The binder covers a patch of Cas2, a bacterial CRISPR-associated endoribonuclease, where a largely hydrophobic face of beta sheet meets a helical stretch, with charged and polar groups around the edges. It is a 69-residue minibinder that lies against this surface with its second and third helices. All structures and effects described here come from computational predictions of the complex, and none has been measured.

Target sequence: MRYEALRLLCFFDLPMESKDEKRIYRNFRKELISNGFEMLQFSVYYRTCPNRSFANKFYKKLKMSNLPAGNVRLLAVTEKQFSEMTLIIGGKTKQEEIVSDNKLVAI

Starting binder: SSEIYDLMYSYVKRNAKSGKEARAIVASIYQEARSNGASARMLTMILILFIEVAAEFDAEEEALEKANQ

Here is the predicted structure of the unmutated complex.
Amino acid sequence: MRYEALRLLCFFDLPMESKDEKRIYRNFRKELISNGFEMLQFSVYYRTCPNRSFANKFYKKLKMSNLPAGNVRLLAVTEKQFSEMTLIIGGKTKQEEIVSDNKLVAI
Amino acid sequence: SSEIYDLMYSYVKRNAKSGKEARAIVASIYQEARSNGASARMLTMILILFIEVAAEFDAEEEALEKANQ
């Protein structure tokens, strides 16, 4: 059986100034969570993604066309790309590891 | 916002010789922006840049490998 180890990322930039905007933001997050997404960091969510066709269908499934303002982007990425991104978010780079503790580090 | 993205993209493309170097450059941009108090919007933009640049270099390297086989 063939597997494509993909993760679906959702990046969003929605306004949160007014009470209505905050409600829309919360409802959008709730929609993502109900569809299996988990928080990676503020405004960045992810889930498992079996293939790129799923990502396209999921984009249409999200009710982003009903958002009055803001930007939403869906990206399907490899496990390698996801892992590398999480290292950046975790606050260390390969350069920091080489400098900080004298361990042998492969770049 | 798209203007800042294009500037960063051009910088990475001009200064990186490989996917490994490109990743290191974008990671450096992210870390510096975060330590300088960059907004969530800016940090997210840099993450998108990271993914798109990494994917672009990976595809180029794969194509070169296939051409050599």

The first variant is F50M, in the binder's third helix, where Phe50 rests against Glu84, Met85 and Ile88 of the target helix. Once it is made, the predicted interaction is weaker than that of the starting design. No reliable binding arrangement emerges, so I can only infer that flexible methionine is a poor substitute for a broad, rigid ring.

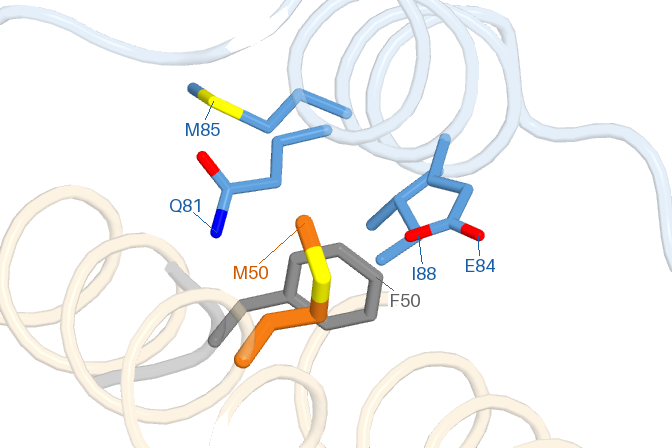
F50M beside target Gln81, Glu84, Met85 and Ile88, with the old side chain gray, the new one orange and target residues blue. The close-ups each come from a single predicted structure, whose polar contacts are dashed; the text goes by what most predictions agree on, which may be fewer bonds.

I51W changes the neighbouring isoleucine, which sits among the target's Leu9, Leu75, Val77 and Met85. The binder bearing it is predicted to engage less tightly than the starting design, and its placement is uncertain. Tryptophan is probably too bulky for this hydrophobic spot.

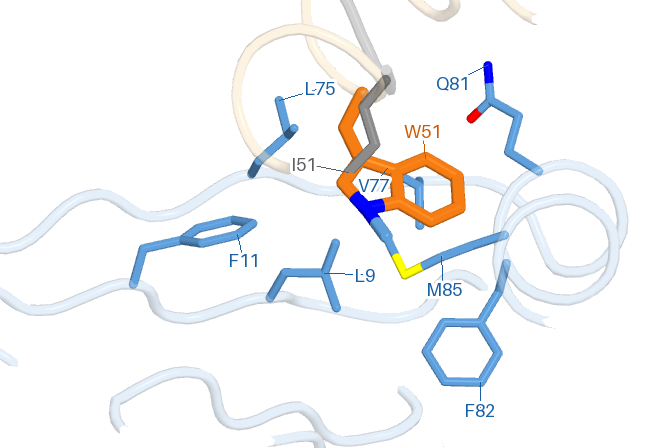
I51W among target Leu9, Phe11, Leu75, Val77 and Met85.

In the second helix, Y30Q replaces a tyrosine that hydrogen-bonds to target Gln41 and leans on target Ile88. Modelled binding after this substitution is weaker, with no dependable structure to inspect. Glutamine can still form hydrogen bonds, which suggests that the ring's packing or reach is what is missed.

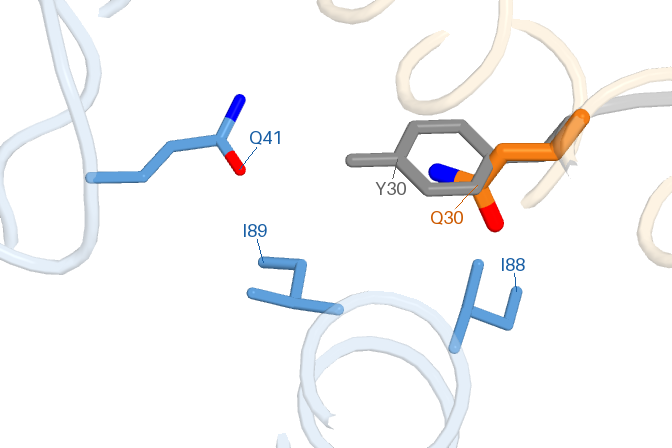
Y30Q overlaid on the earlier design's pose, near target Gln41, Ile88 and Ile89.

Y30G removes that same side chain from target Gln41 and Ile88 altogether. With this change the computed interaction is undermined, and the binder finds no clear seat. Glycine offers no side chain for packing and may also loosen the helix.

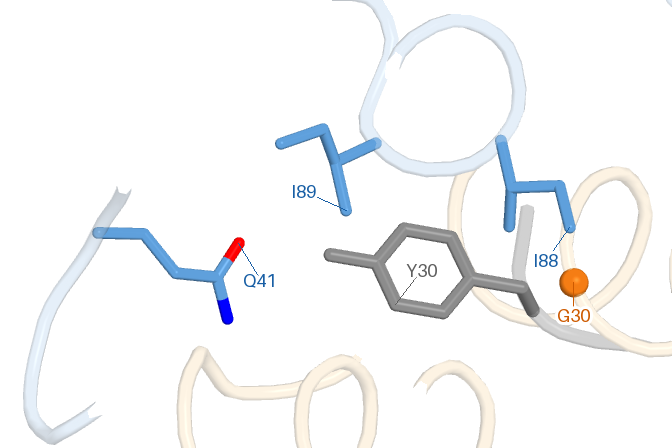
Y30G with target Gln41, Ile88 and Ile89.

F50Y adds a hydroxyl to the ring lying on target Glu84, Met85 and Ile88. This variant is expected to hold the target less tightly than the starting design does. It cannot be placed with confidence, but a plausible cost is burying a polar group without a partner.

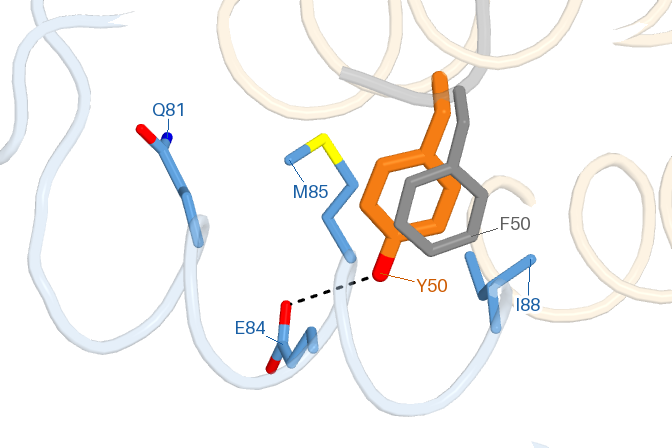
F50Y against target Gln81, Glu84, Met85 and Ile88.

T44N, in the third helix, replaces a threonine that touches Phe11 on the target's sheet. Predicted binding afterwards is far stronger, making this the best design so far. Asn44 keeps the Phe11 contact and hydrogen-bonds to target Gln41 and the backbone of target Phe42, probably because its amide reaches partners that the shorter threonine cannot. Binder Leu47 and Ile48 also gain packing, on target Phe11 and Leu75 respectively. T44N is carried forward.

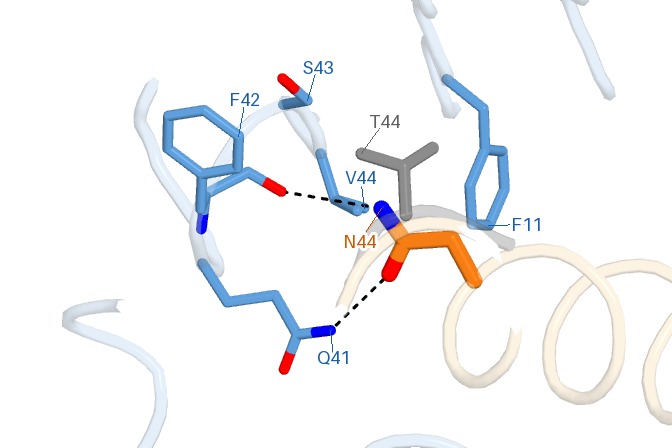
T44N with target Phe11, Gln41, Phe42, Ser43 and Val44.

R34Q alters a second-helix arginine that hydrogen-bonds to the backbone of target Ile89 and lies against the similarly charged target Lys92. Once it is made, the modelled interaction stays about as it was, and the substitution is not kept. Gln34 only grazes Ile89, and binder Gln31 loses its hydrogen bond to the backbone of target Ile88. Relief of charge repulsion may offset those losses.

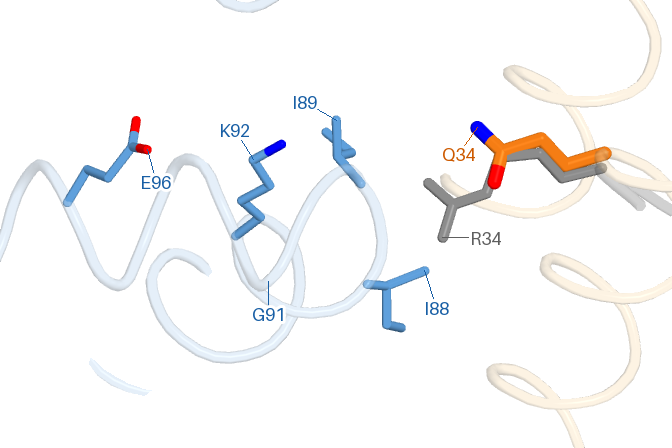
R34Q near target Ile88, Ile89, Gly91 and Lys92.

R23A+Y30W changes two second-helix residues: Arg23, salt-bridged to target Glu84 though close to target Lys80, and Tyr30, resting on target Ile88. The binder bearing both is predicted to engage less tightly than the best design so far. Trp30 spreads over target Ile88, Ile89 and Lys92, while Ala23 has no salt bridge and hardly reaches Ile88. Packing shifts along the third helix, and binder Gln31 and Arg34 lose their hydrogen bonds to the target backbone. The polar losses may outweigh the added packing, but neither substitution can be singled out.

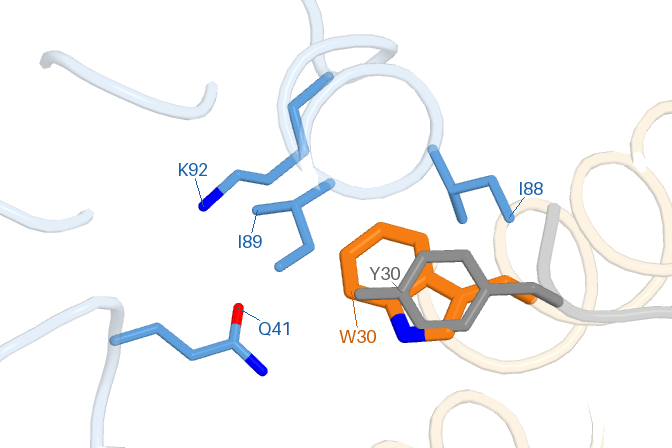
Y30W with target Gln41, Ile88, Ile89 and Lys92.

N44F puts an aromatic ring where asparagine touches target Phe11 and bonds to target Gln41 and the Phe42 backbone. Computed binding after N44F is far weaker, and no trustworthy complex results. Phenylalanine cannot make those hydrogen bonds and may well crowd the site.

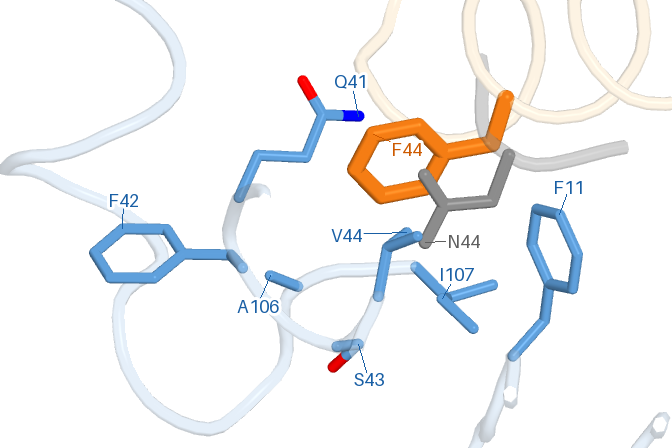
N44F beside target Phe11, Gln41, Phe42 and Val44.

F50K exchanges the ring on target Glu84, Met85 and Ile88 for a lysine. Once it is made, the predicted interaction is severely undermined, leaving the binder's position unresolved. Any attraction to Glu84 apparently fails to make up for putting a charge against methionine and isoleucine.

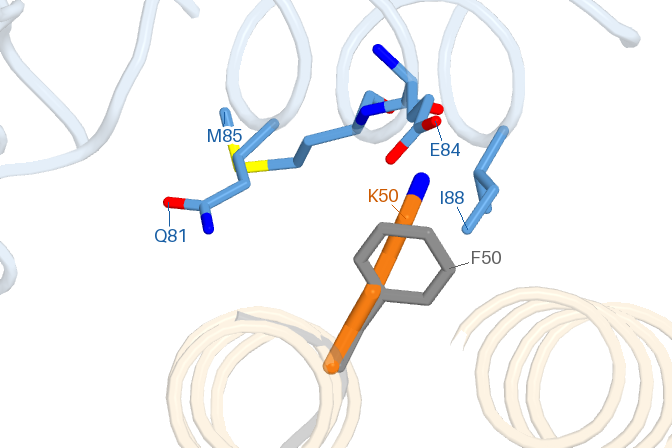
F50K overlaid on the earlier design's pose, with target Gln81, Glu84, Met85 and Ile88.

A54V enlarges a third-helix alanine that just brushes target Gln81. The binder bearing it is modelled as engaging less tightly than the best design so far. Val54 does pack against Gln81, but binder Gln31 loses its bond to the backbone of target Ile88. The extra bulk may nudge the binder out of position.

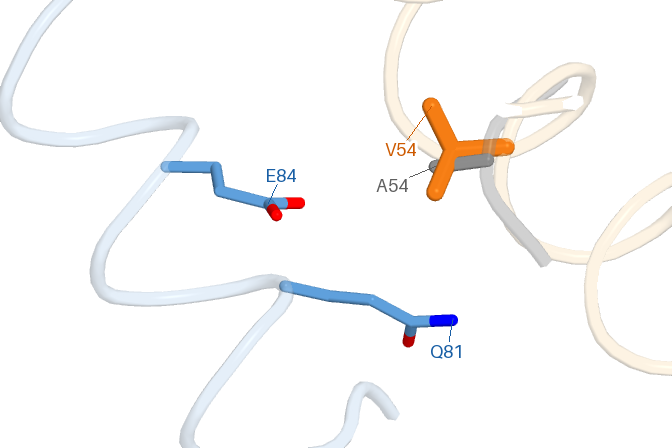
A54V next to target Gln81 and Glu84.

I51L moves the branch point of a side chain that now contacts target Leu9, Phe11, Leu75, Val77 and Met85. Binding after I51L is predicted to be stronger, so it joins T44N in the best design so far. Leu51 trades Leu9 for target Gln81 and keeps the rest. That exchange hardly explains the gain, though leucine's shape or its greater liking for helices may contribute.

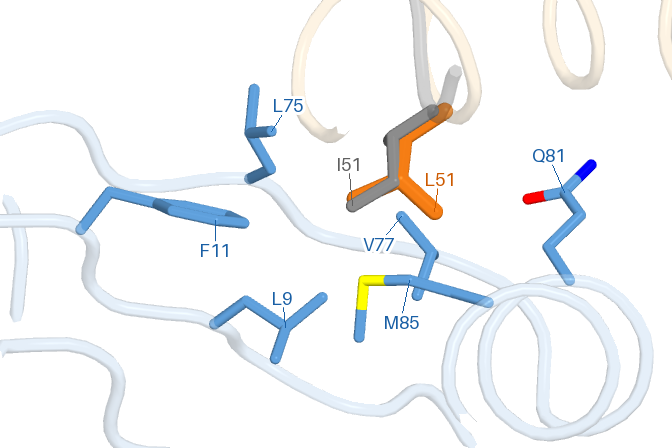
I51L among target Leu9, Phe11, Leu75, Val77, Gln81 and Met85.

Y30W+F50K replaces both the tyrosine on target Ile88 and the phenylalanine on target Glu84, Met85 and Ile88. With the pair in place, the computed interaction is greatly weakened and has no settled geometry. F50K did similar damage alone in an earlier background, so it is the likelier cause.

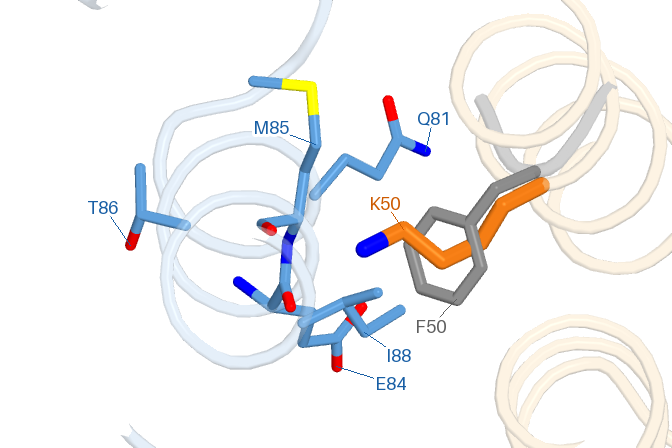
F50K from the paired variant, overlaid on the earlier design's pose, near target Glu84, Met85 and Ile88.

N44S shortens the asparagine, which in the current design touches target Phe11 and hydrogen-bonds to target Gln41. This binder is expected to engage far less tightly than the best design so far. Ser44 merely skims its target neighbours, and binder Ile48 comes away from target Leu75. Polarity alone seems insufficient without the length to reach a partner.

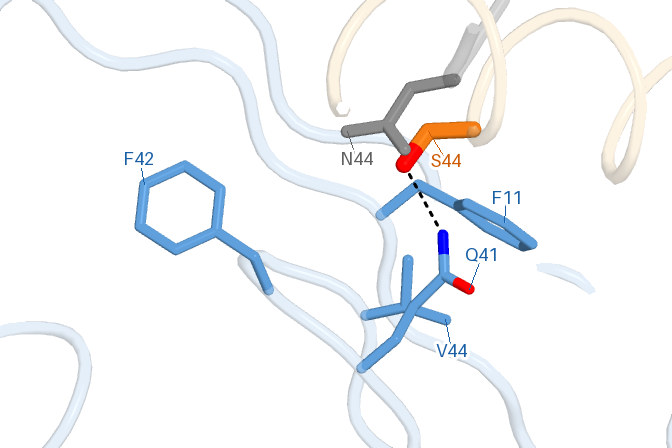
N44S with target Phe11, Gln41, Phe42 and Val44.

N44L+E62N changes the same asparagine on target Phe11 and Gln41, along with a third-helix glutamate that has no consistent target contact. Predicted binding after the pair is far weaker, without a credible docked structure. Leucine is about asparagine's size but lacks its hydrogen-bonding amide, which makes it my main suspect, although E62N is not tested separately.

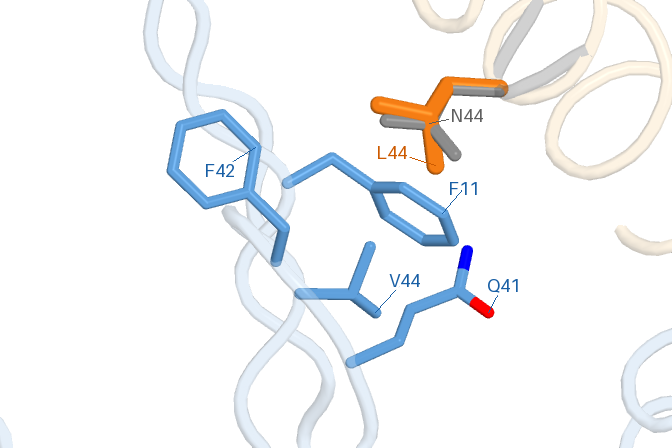
N44L overlaid on the earlier design's pose, beside target Phe11, Gln41, Phe42 and Val44.

A54M puts a long side chain in place of the alanine at the fringe of target Gln81. Once it is made, the modelled interaction is badly undermined. Met54 makes only glancing contact with target Glu84, which does not account for so large a drop. Taken with valine, it suggests that this position prefers to stay small.

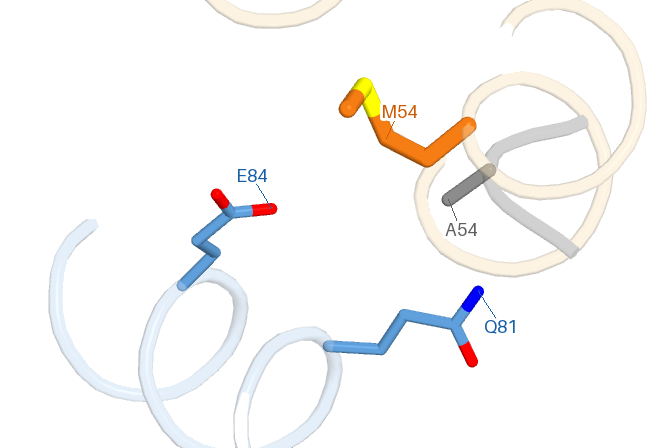
A54M next to target Gln81 and Glu84.

R34I+F50N replaces the arginine bonded to the backbone of target Ile89 and the phenylalanine covering target Glu84, Met85 and Ile88. The binder bearing both is predicted to engage far less tightly than the best design so far, and where it would sit is unclear. Loss of the ring fits the other results at position 50, but either substitution could contribute.

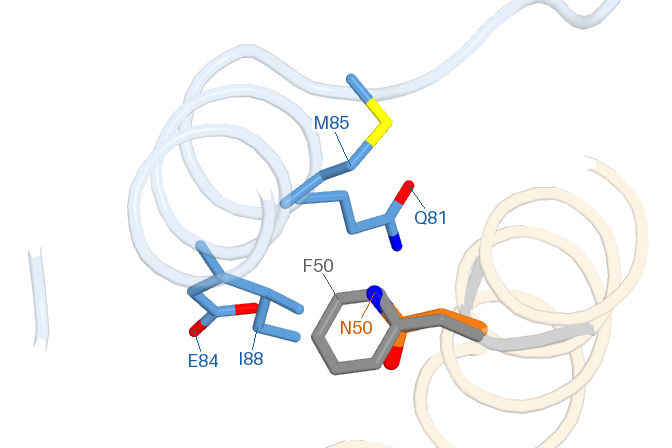
F50N overlaid on the earlier design's pose, with target Gln81, Glu84, Met85 and Ile88.

R23K+A40S changes the arginine paired with target Glu84 near target Lys80, and a third-helix alanine that currently has no stable contact. Computed binding afterwards is stronger, and both substitutions are kept. Lys23 retains the salt bridge and remains near Lys80, Ser40 settles against target Phe42, and binder Asp58 gains a salt bridge to Lys80. These added contacts may explain the improvement, but the credit belongs to the pair.

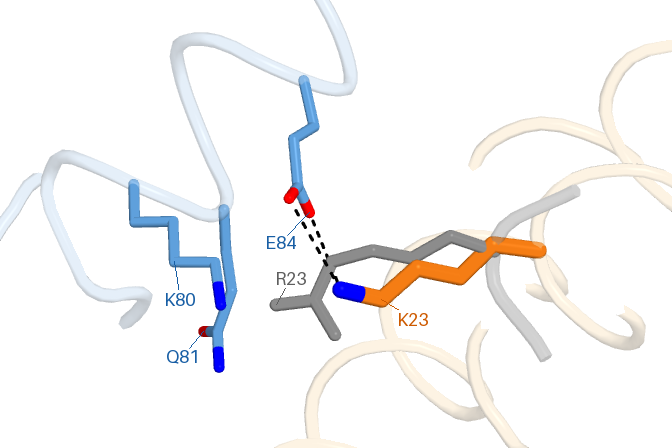
R23K near target Lys80, Gln81 and Glu84.

D58H replaces that third-helix aspartate, which pairs with target Lys80 and hydrogen-bonds to target Gln81. Once it is made, the predicted interaction is sharply weakened, so Asp58 stays. His58 makes only faint contact with target Glu4, Thr78 and Gln81. A mostly neutral ring presumably cannot stand in for a carboxylate beside the lysine.

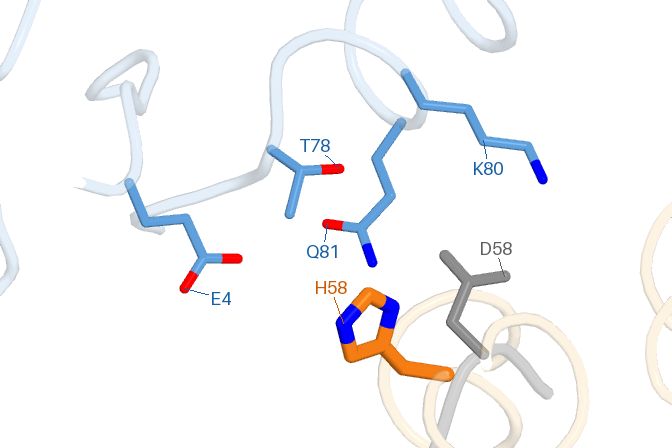
D58H with target Glu4, Thr78, Lys80 and Gln81.

The best design overall is R23K+A40S+T44N+I51L, which has a confidently modelled interface and is predicted to bind far better than the starting design.

Final binder: SSEIYDLMYSYVKRNAKSGKEAKAIVASIYQEARSNGASSRMLNMILILFLEVAAEFDAEEEALEKANQ

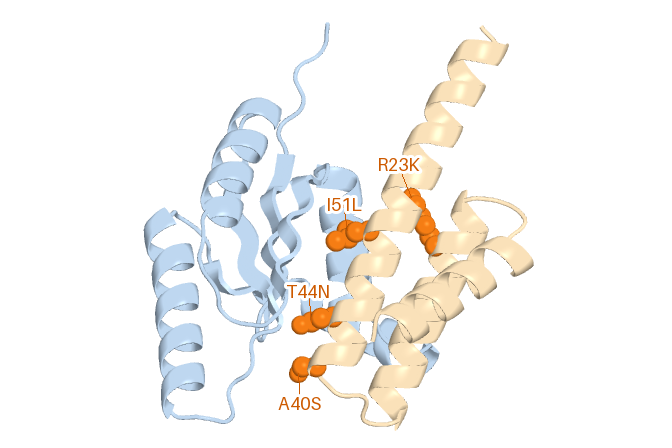
The whole final complex, with the target pale blue, the binder pale orange and the side chains changed by R23K+A40S+T44N+I51L as orange spheres.

For this target, the predictions favor a closely fitted hydrophobic centre. Binder position 50 wants phenylalanine against target Glu84, Met85 and Ile88, and even methionine or tyrosine falls short. Position 51 wants a medium aliphatic side chain among target Phe11, Val77 and Met85, with leucine ahead of isoleucine. Binder Ala27, Leu47 and Ile48 complete the modelled packing, though none is varied here. Beside this centre, position 44 strongly favors asparagine, whose amide appears to have the reach for target Gln41 and the Phe42 backbone.

Around the rim, the predictions favor an acid at binder position 58 facing target Lys80, and a positive charge at 23 facing target Glu84, where lysine does best in combination with Ser40. Tyrosine remains the preferred residue at position 30, over target Ile88. Binder Gln31 and Arg34 hydrogen-bond to the target backbone, though Arg34 can become glutamine at little predicted cost. The changes to avoid are polar or charged groups at 50, a large ring at 51, a shorter or purely hydrophobic side chain at 44, loss of the ring at 30 or the acid at 58, and extra bulk at 54.